Interviewer: The site on the DNA-binding protein H-NS is an exposed helix, with nonpolar side chains set among many charged ones. How does a binder grip such a narrow, mixed surface?

The target sequence is: MSGYRELKAQADELMKRVEEARLAELETVIHEVRARVAEYGLTSGQIFGPHRASKAMRRKRASMPRYRDPETGATWSGRGREPRWIKGGRRELFLIEASTG

The starting minibinder, of 94 residues, is: SNLSPAERDKAANDRALELFRELLVQFRKNARSKKTLREGEKLVRDLLAKLEKGGLNPKYVKRMKAEFEVQLGKAKKEVPVNEAEWAKTGEPPQ

This is the structural model for those sequences.
């Protein structure tokens, strides 16, 4: 048997066993999570938070406008440099009430 | 379960490291010429990239990489010596 074929076979076997171990551990973790959910009666809202919708909503959170200048309509996400229209530490006066409830 | 999540994770990672060390033994056995050394190196580096992308514990990936670089360095020194030993023993490198 060629040495390269043996080396590749060993690499493939290692990958297979790592993948199998990961899948087995995932099944174990899922079982444990389901048991805890059942034990404590957890709801999906308690596990994932008030926005249990897609990951897309969570990824867009960083770019969502949090503040709006009522005079101009300009918005700011709260990330990066603060706009001049918020200066003076009164940013709570410009909050957009985006949360439902 | 009888094992904690940390103990199961450690056991799985320890097994992966052991298999990788066995693969390094085969890598050294296969590295008899500059050609087979280059082929083995590419194969091992491709494997390490797959393990890292697959989310294997980063500390174990780092250790595997370090151990591979040691064995690669040794193989690079030994390949010229093995070719010289061919002239003395009559056994060709592969």
């Amino acid at each position: 048997m060629s040495g390269y074929r043996e080396l590749k076979a060993q690499a493939d076997e290692l990958m297979k066993r790592v993948e199998e171990a990961r899948l087995a551990e995932l099944e174990t973790v899922i079982h444990e999570v389901r048991a805890r959910v059942a034990e404590y009666g957890l709801t999906s809202g308690q596990i994932f938070g008030p926005h249990r919708a897609s990951k897309a909503m969570r990824r867009k959170r960083a770019s969502m406008p949090r503040y709006r200048d009522p005079e101009t309509g300009a918005t700011w996400s709260g990330r990066g440099r603060e706009p001049r229209w918020i200066k003076g530490g009164r940013r709570e006066l410009f909050l957009i009430e985006a949360s439902t409830g | 379960s009888n094992l904690s999540p940390a103990e199961r994770d450690k056991a799985a990672n320890d097994r992966a490291l052991e298999l990788f060390r066995e693969l390094l033994v085969q890598f050294r056995k296969n590295a008899r010429s500059k050609k087979t050394l280059r082929e083995g190196e590419k194969l091992v580096r491709d494997l390490l990239a797959k393990l890292e992308k697959g989310g294997l514990n980063p500390k174990y990936v780092k250790r595997m990489k370090a151990e591979f670089e040691v064995q690669l360095g040794k193989a690079k020194k030994e390949v010229p010596v093995n070719e010289a030993e061919w002239a003395k023993t009559g056994e060709p490198p592969q």

Designer: We can compare variants, each against the template, meaning the best design so far. All structures and outcomes here are computed, and none is measured.

Interviewer: Can the binder swaps D9→A/E22→K/L43→F be regarded as beneficial?

Designer: Yes, the predicted gain is large, and this variant becomes the template. Binder D9 has no stable contact, whereas A9 rests against target A24 and E25. Binder F43 keeps the leucine's contacts with target Y4, L7 and K8 and adds A11, while position 22 only grazes target Q10 either way. Binder P5 and A12 gain packing, and R8 moves its salt bridging from target E25 and E32 to E27. Removing an acid near glutamates and enlarging a nonpolar contact may both help, but neither is isolated.

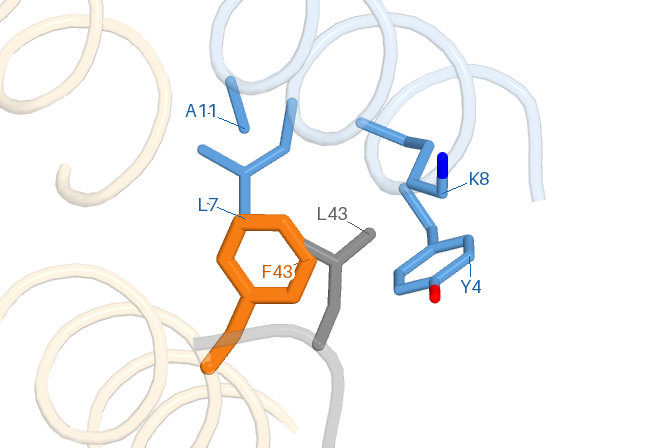
L43→F beside target Y4, L7, K8 and A11, with the old side chain gray, the new one orange and target residues blue. Each close-up shows one of several predicted models, with close polar atoms joined by dashes; the text counts only contacts that most of the models share.

Interviewer: Does the binder hold the target better with A9→W/R15→H/L23→Q?

Designer: No, it is predicted to bind far worse. The pose shifts, binder W9 loses target A24, and Q23 keeps target L7 but loses Q10 and A11. Binder H15 relieves a like-charge pairing with target R17, but bulk at 9 or polarity at 23 may outweigh any benefit.

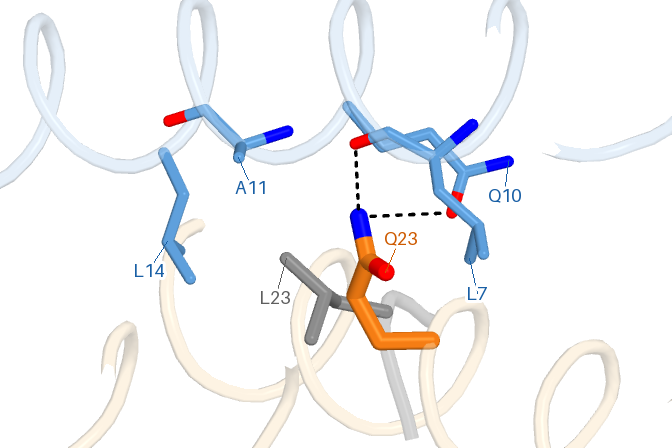
L23→Q with target L7, Q10, A11 and L14.

Interviewer: Which way does affinity move with P5→D?

Designer: Downward, in the prediction. Binder P5 lies against target T28 and H31. The aspartate keeps T28 and adds a backbone hydrogen bond to it, but loses H31 and sits near target E27, where repulsion is a plausible cost.

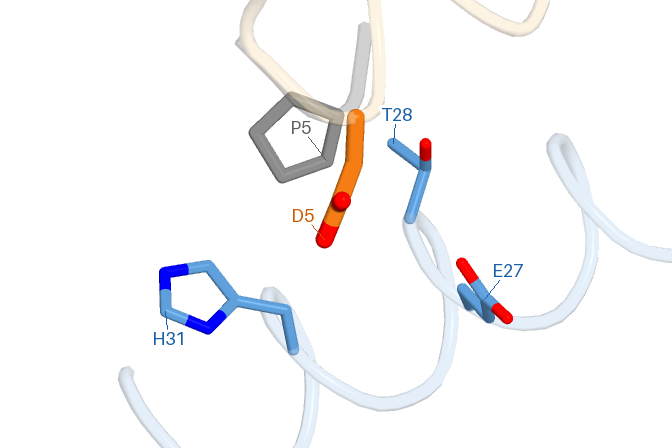
P5→D with target E27, T28 and H31.

Interviewer: Should I expect P5→Q/F27→W/F43→W to boost binding?

Designer: No, expect a steep decline. The binder adopts another pose: position 43 leaves target Y4, L7, K8 and A11 for R36 and Y40. Binder W27 also meets target Y40, and Q5 moves to target K16, E19 and E20. The tryptophans may be too large for the original fit, though the swaps can't be separated.

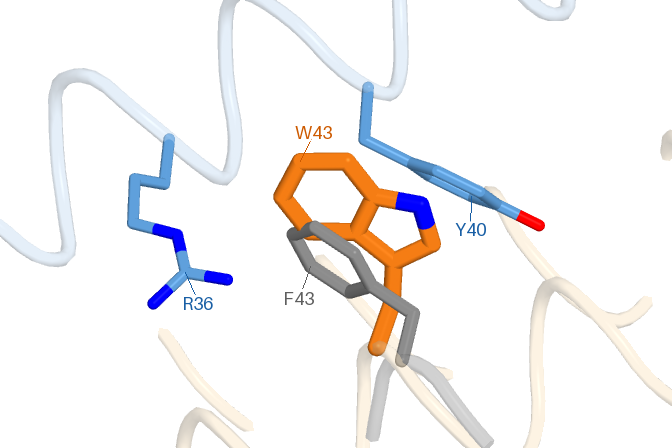
F43→W with target R36 and Y40, the old binder overlaid on the new pose.

Interviewer: I'm curious whether P92→G leaves the target bound more firmly than the template does.

Designer: No, about as firmly in the model, so the template stays. This binder loop position makes no lasting contact as either residue. A backbone hydrogen bond appears between binder A6 and target T28, without evident benefit.

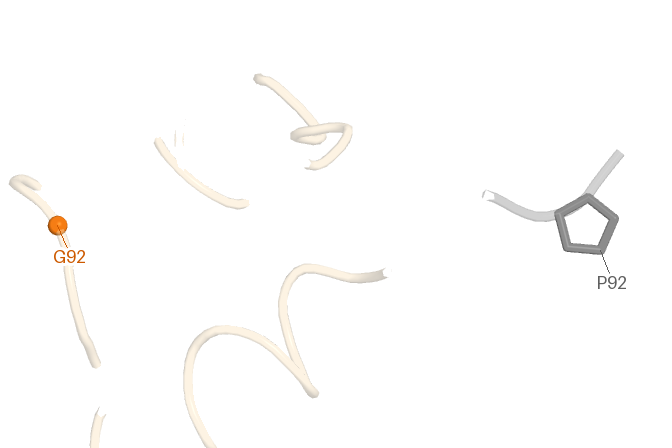
P92→G, the old binder overlaid on the new pose, with no target residue near enough to draw.

Interviewer: Is A9→L beneficial for engaging the target?

Designer: No, it is predicted to be detrimental. Alanine touches target A24 and E25, but leucine touches only E25. The hydrogen bonds from binder N13 and N57 to that glutamate disappear, as does the contact of binder P5 with target H31. I infer that the helices approach too closely here for a large side chain.

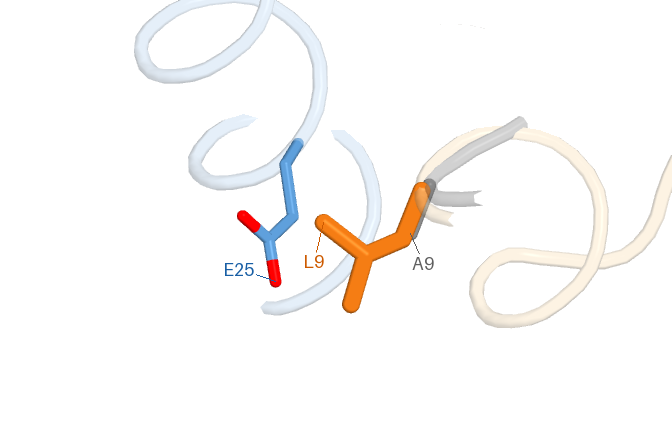
A9→L with target E25, the old binder overlaid on the new pose.

Interviewer: Is binding better with A12→W/K22→N/L23→T?

Designer: No, it is computed to be worse, and the pose differs. Binder position 12 leaves target A21 for E27 and I30. Position 23 gives up target L7, Q10 and A11 and merely brushes V37 and Y40, while 22 loses its faint touch on Q10. Crowding at 12 or reduced nonpolar surface at 23 could be responsible.

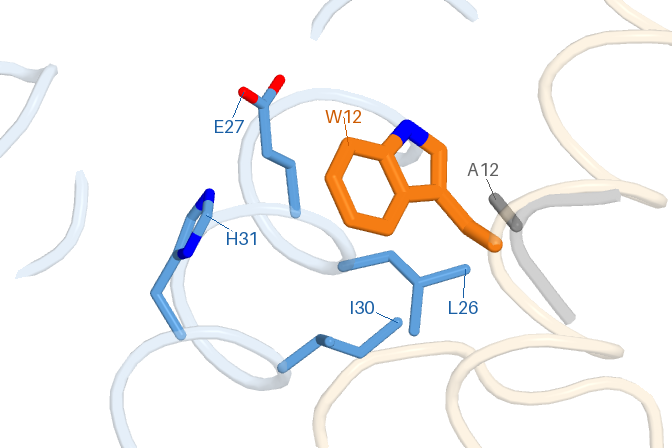
A12→W with target L26, E27, I30 and H31, the old binder overlaid on the new pose.

Interviewer: Where does affinity go with L19→R/K22→G/L23→A?

Designer: Sharply downward, by prediction, and no reliable pose emerges to show new contacts. In the template, binder L19 meets target E13, L14 and R17, and L23 covers target L7, Q10 and A11. Arginine might repel target R17, alanine might leave a gap, and glycine tends to destabilize helices.

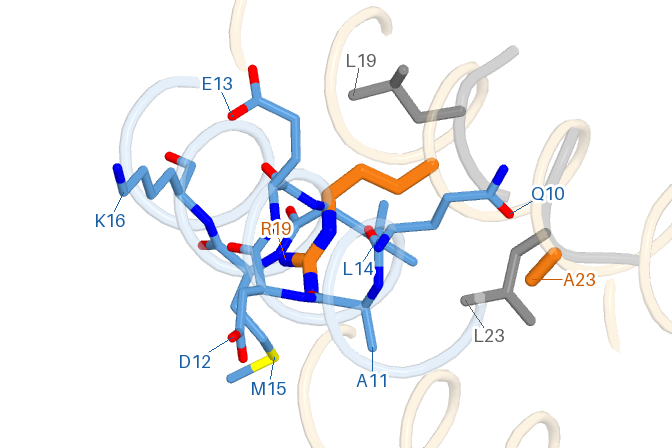
L19→R/L23→A laid onto the template's pose, with target residues Q10 through K16.

Interviewer: Is a boost likely from P5→T/N13→F/A16→W?

Designer: No, expect a large decline. The binder can't be placed with confidence, so I can only reason from the template. Phenylalanine cannot make binder N13's hydrogen bond to target E25, and tryptophan may not fit where binder A16 skims target L14 and V18. Proline's contacts with target T28 and H31 are also at stake.

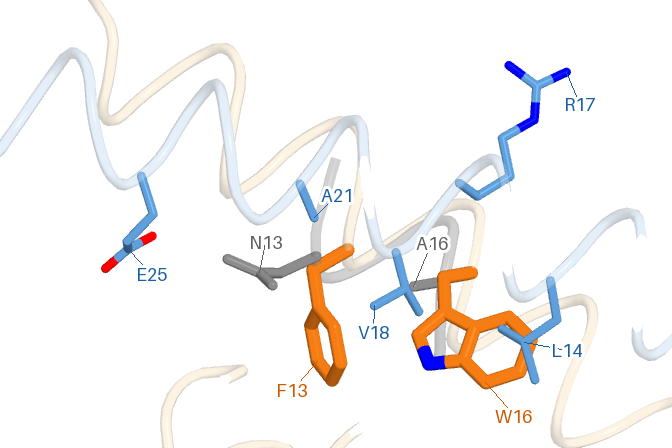
N13→F/A16→W laid onto the template's pose, with target L14, R17, V18, A21 and E25.

Interviewer: Does L19→F/F20→L/F27→A leave the target held more firmly?

Designer: No, far less firmly in the prediction, with no dependable pose. In the template, binder L19 and F20 both touch target L14, and F27 just reaches target L7. The replacements are all nonpolar, which suggests that shape matters too, but no contacts identify the cause.

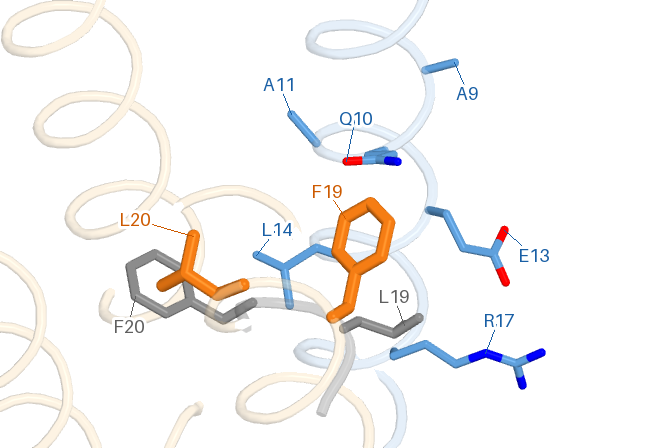
L19→F/F20→L laid onto the template's pose, with target residues including Q10, E13, L14 and R17.

Interviewer: Can L47→Y be counted as beneficial?

Designer: No, it is strongly detrimental in the model. Binder L47, on the second helix, sits against target A11 and M15, whereas tyrosine ends up at target V33 in another pose. The original spot probably cannot accommodate a large ring with a polar tip.

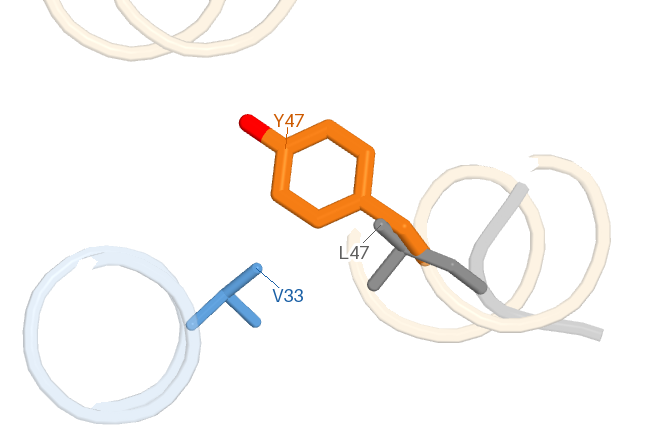
L47→Y with target V33, the old binder overlaid on the new pose.

Interviewer: Does the binder do better with L23→I?

Designer: No, predicted binding is about the same, and the template keeps leucine. Isoleucine preserves the contacts with target L7, Q10 and A11 and adds L14. Either branched nonpolar side chain seems to suit this patch.

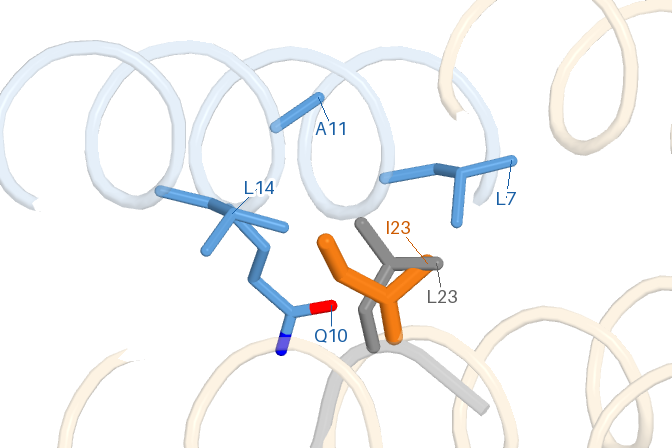
L23→I with target L7, Q10, A11 and L14.

Interviewer: In which direction does R15→Y/L19→D/L23→N move affinity?

Designer: Far downward, as computed. Binder Y15 replaces a like-charge pairing with packing against target R17, and D19 forms a salt bridge to that arginine while still touching target L14. But binder N23 trades leucine's packing for a hydrogen bond to the backbone of target L7. The new polar bonds may not repay the lost nonpolar burial, though no swap can be blamed alone.

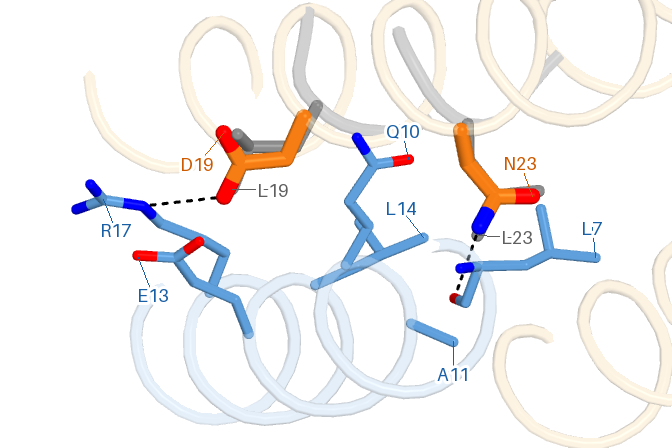
L19→D/L23→N with target L7, Q10, A11, E13, L14 and R17.

Interviewer: Should I expect a boost from P5→L?

Designer: No, expect essentially no change, so proline stays. Leucine retains target T28 and H31 and also touches E27. Unlike aspartate, it brings no negative charge to that glutamate, which may be why it is tolerated.

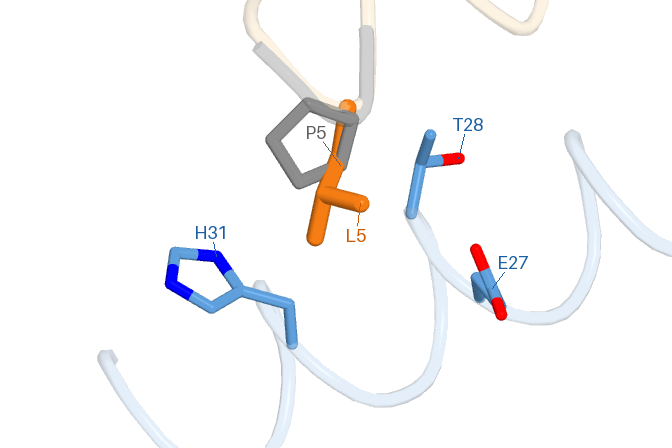
P5→L with target E27, T28 and H31.

Interviewer: I wonder whether the target is bound more firmly with L47→F.

Designer: No, less firmly, according to the prediction. The pose changes, and binder position 47 leaves target A11 and M15 for V33 and V37. Phenylalanine lacks tyrosine's hydroxyl yet also displaces the binder, so the ring itself seems a poor fit.

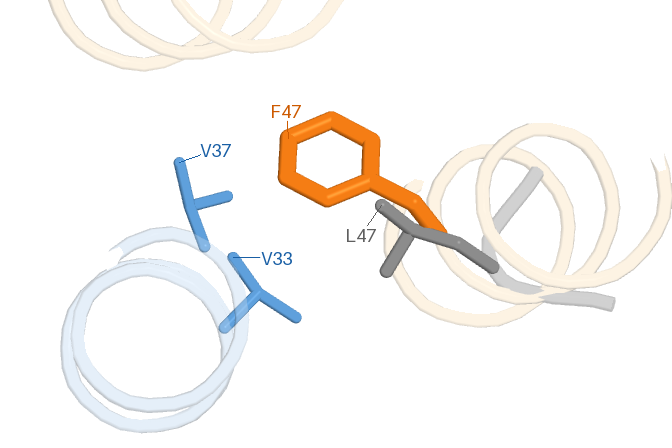
L47→F with target V33 and V37, the old binder overlaid on the new pose.

Interviewer: Is L19→A beneficial for engagement?

Designer: Yes, it is predicted to be beneficial, and this variant becomes the template. Leucine touches target E13, L14 and R17, while alanine keeps only L14. Binder A16 now settles against target R17 and V18, although binder L47 loses target M15. Trimming the side chain may let the neighboring helical turn sit closer.

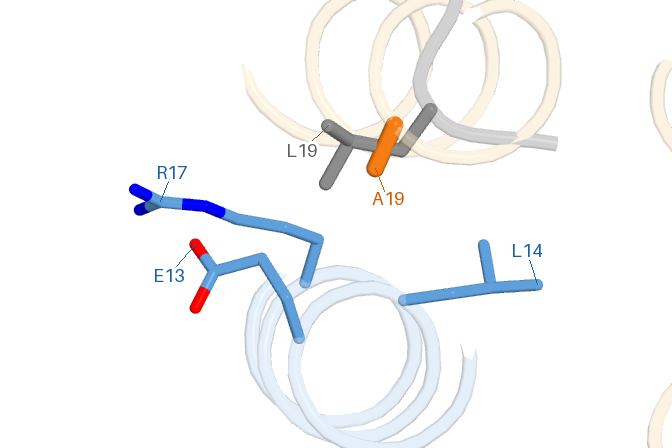
L19→A with target E13, L14 and R17.

Interviewer: Does that template bind better with L23→Y/Q26→K/N30→V?

Designer: No, modelled binding is worse. Binder Y23 keeps leucine's partners, and K26 gains a salt bridge to target E6. However, V30 touches target G3 without asparagine's hydrogen bond to its backbone. Binder F43 also loses target L7 and A11, and binder L47 loses A11. Tyrosine may push the second helix away, but its effect isn't isolated.

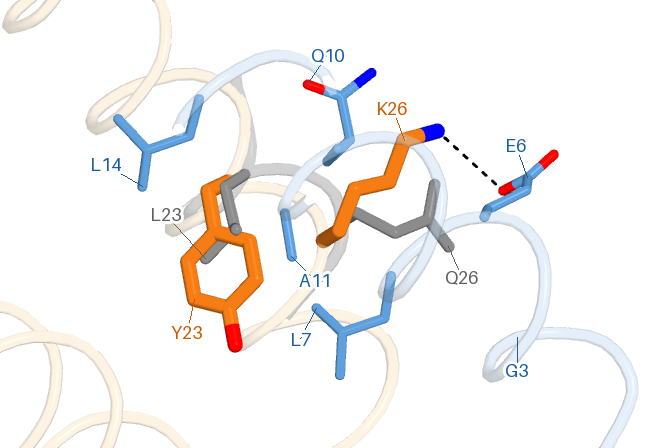
L23→Y/Q26→K with target G3, E6, L7, Q10, A11 and L14.

Interviewer: Which design ranks best overall?

Designer: The one carrying D9→A/L19→A/E22→K/L43→F. It is predicted to bind far better than the start, with a confidently modelled interface.

Its sequence is: SNLSPAERAKAANDRALEAFRKLLVQFRKNARSKKTLREGEKFVRDLLAKLEKGGLNPKYVKRMKAEFEVQLGKAKKEVPVNEAEWAKTGEPPQ

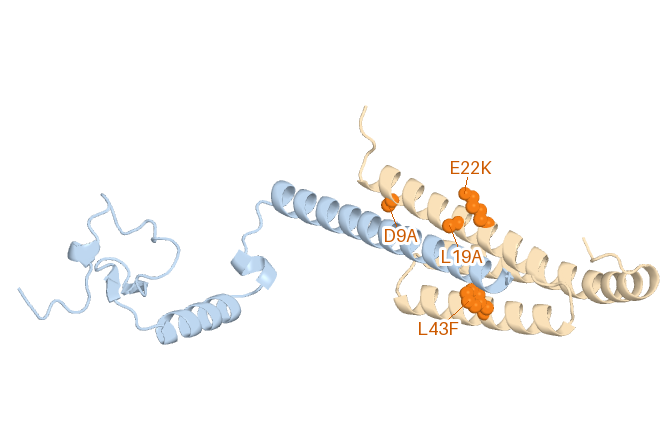
The whole final complex, with the target pale blue, the binder pale orange and the side chains from D9→A/L19→A/E22→K/L43→F as orange spheres.

Interviewer: So what does this target want from a binder?

Designer: The predictions favor two helices covering the target's nonpolar stripe of Y4, L7, A11, L14, M15 and V18. Binder F20, L23, F43, L47 and L51 carry that contact. Leucine or isoleucine suits 23, and leucine beats both rings tried at 47. Phenylalanine at 43 belongs to a winning combination, without separate evidence.

Where the first helix runs close to the target, small side chains are favored: alanine beats leucine at binder 9 and 19, and may suit 12 and 16 too. Position 5 accepts proline or leucine. Around the edges, the best model pairs binder R8 with target E27, binder N13 and N57 with target E25, and binder N30 with the backbone of target G3.

The predictions argue against aspartate at 5, bulk at 9 and aromatic rings at 47. Less certainly, since those swaps come in groups, they also disfavor small, polar or aromatic residues at 23, even when the variant gains a salt bridge nearby.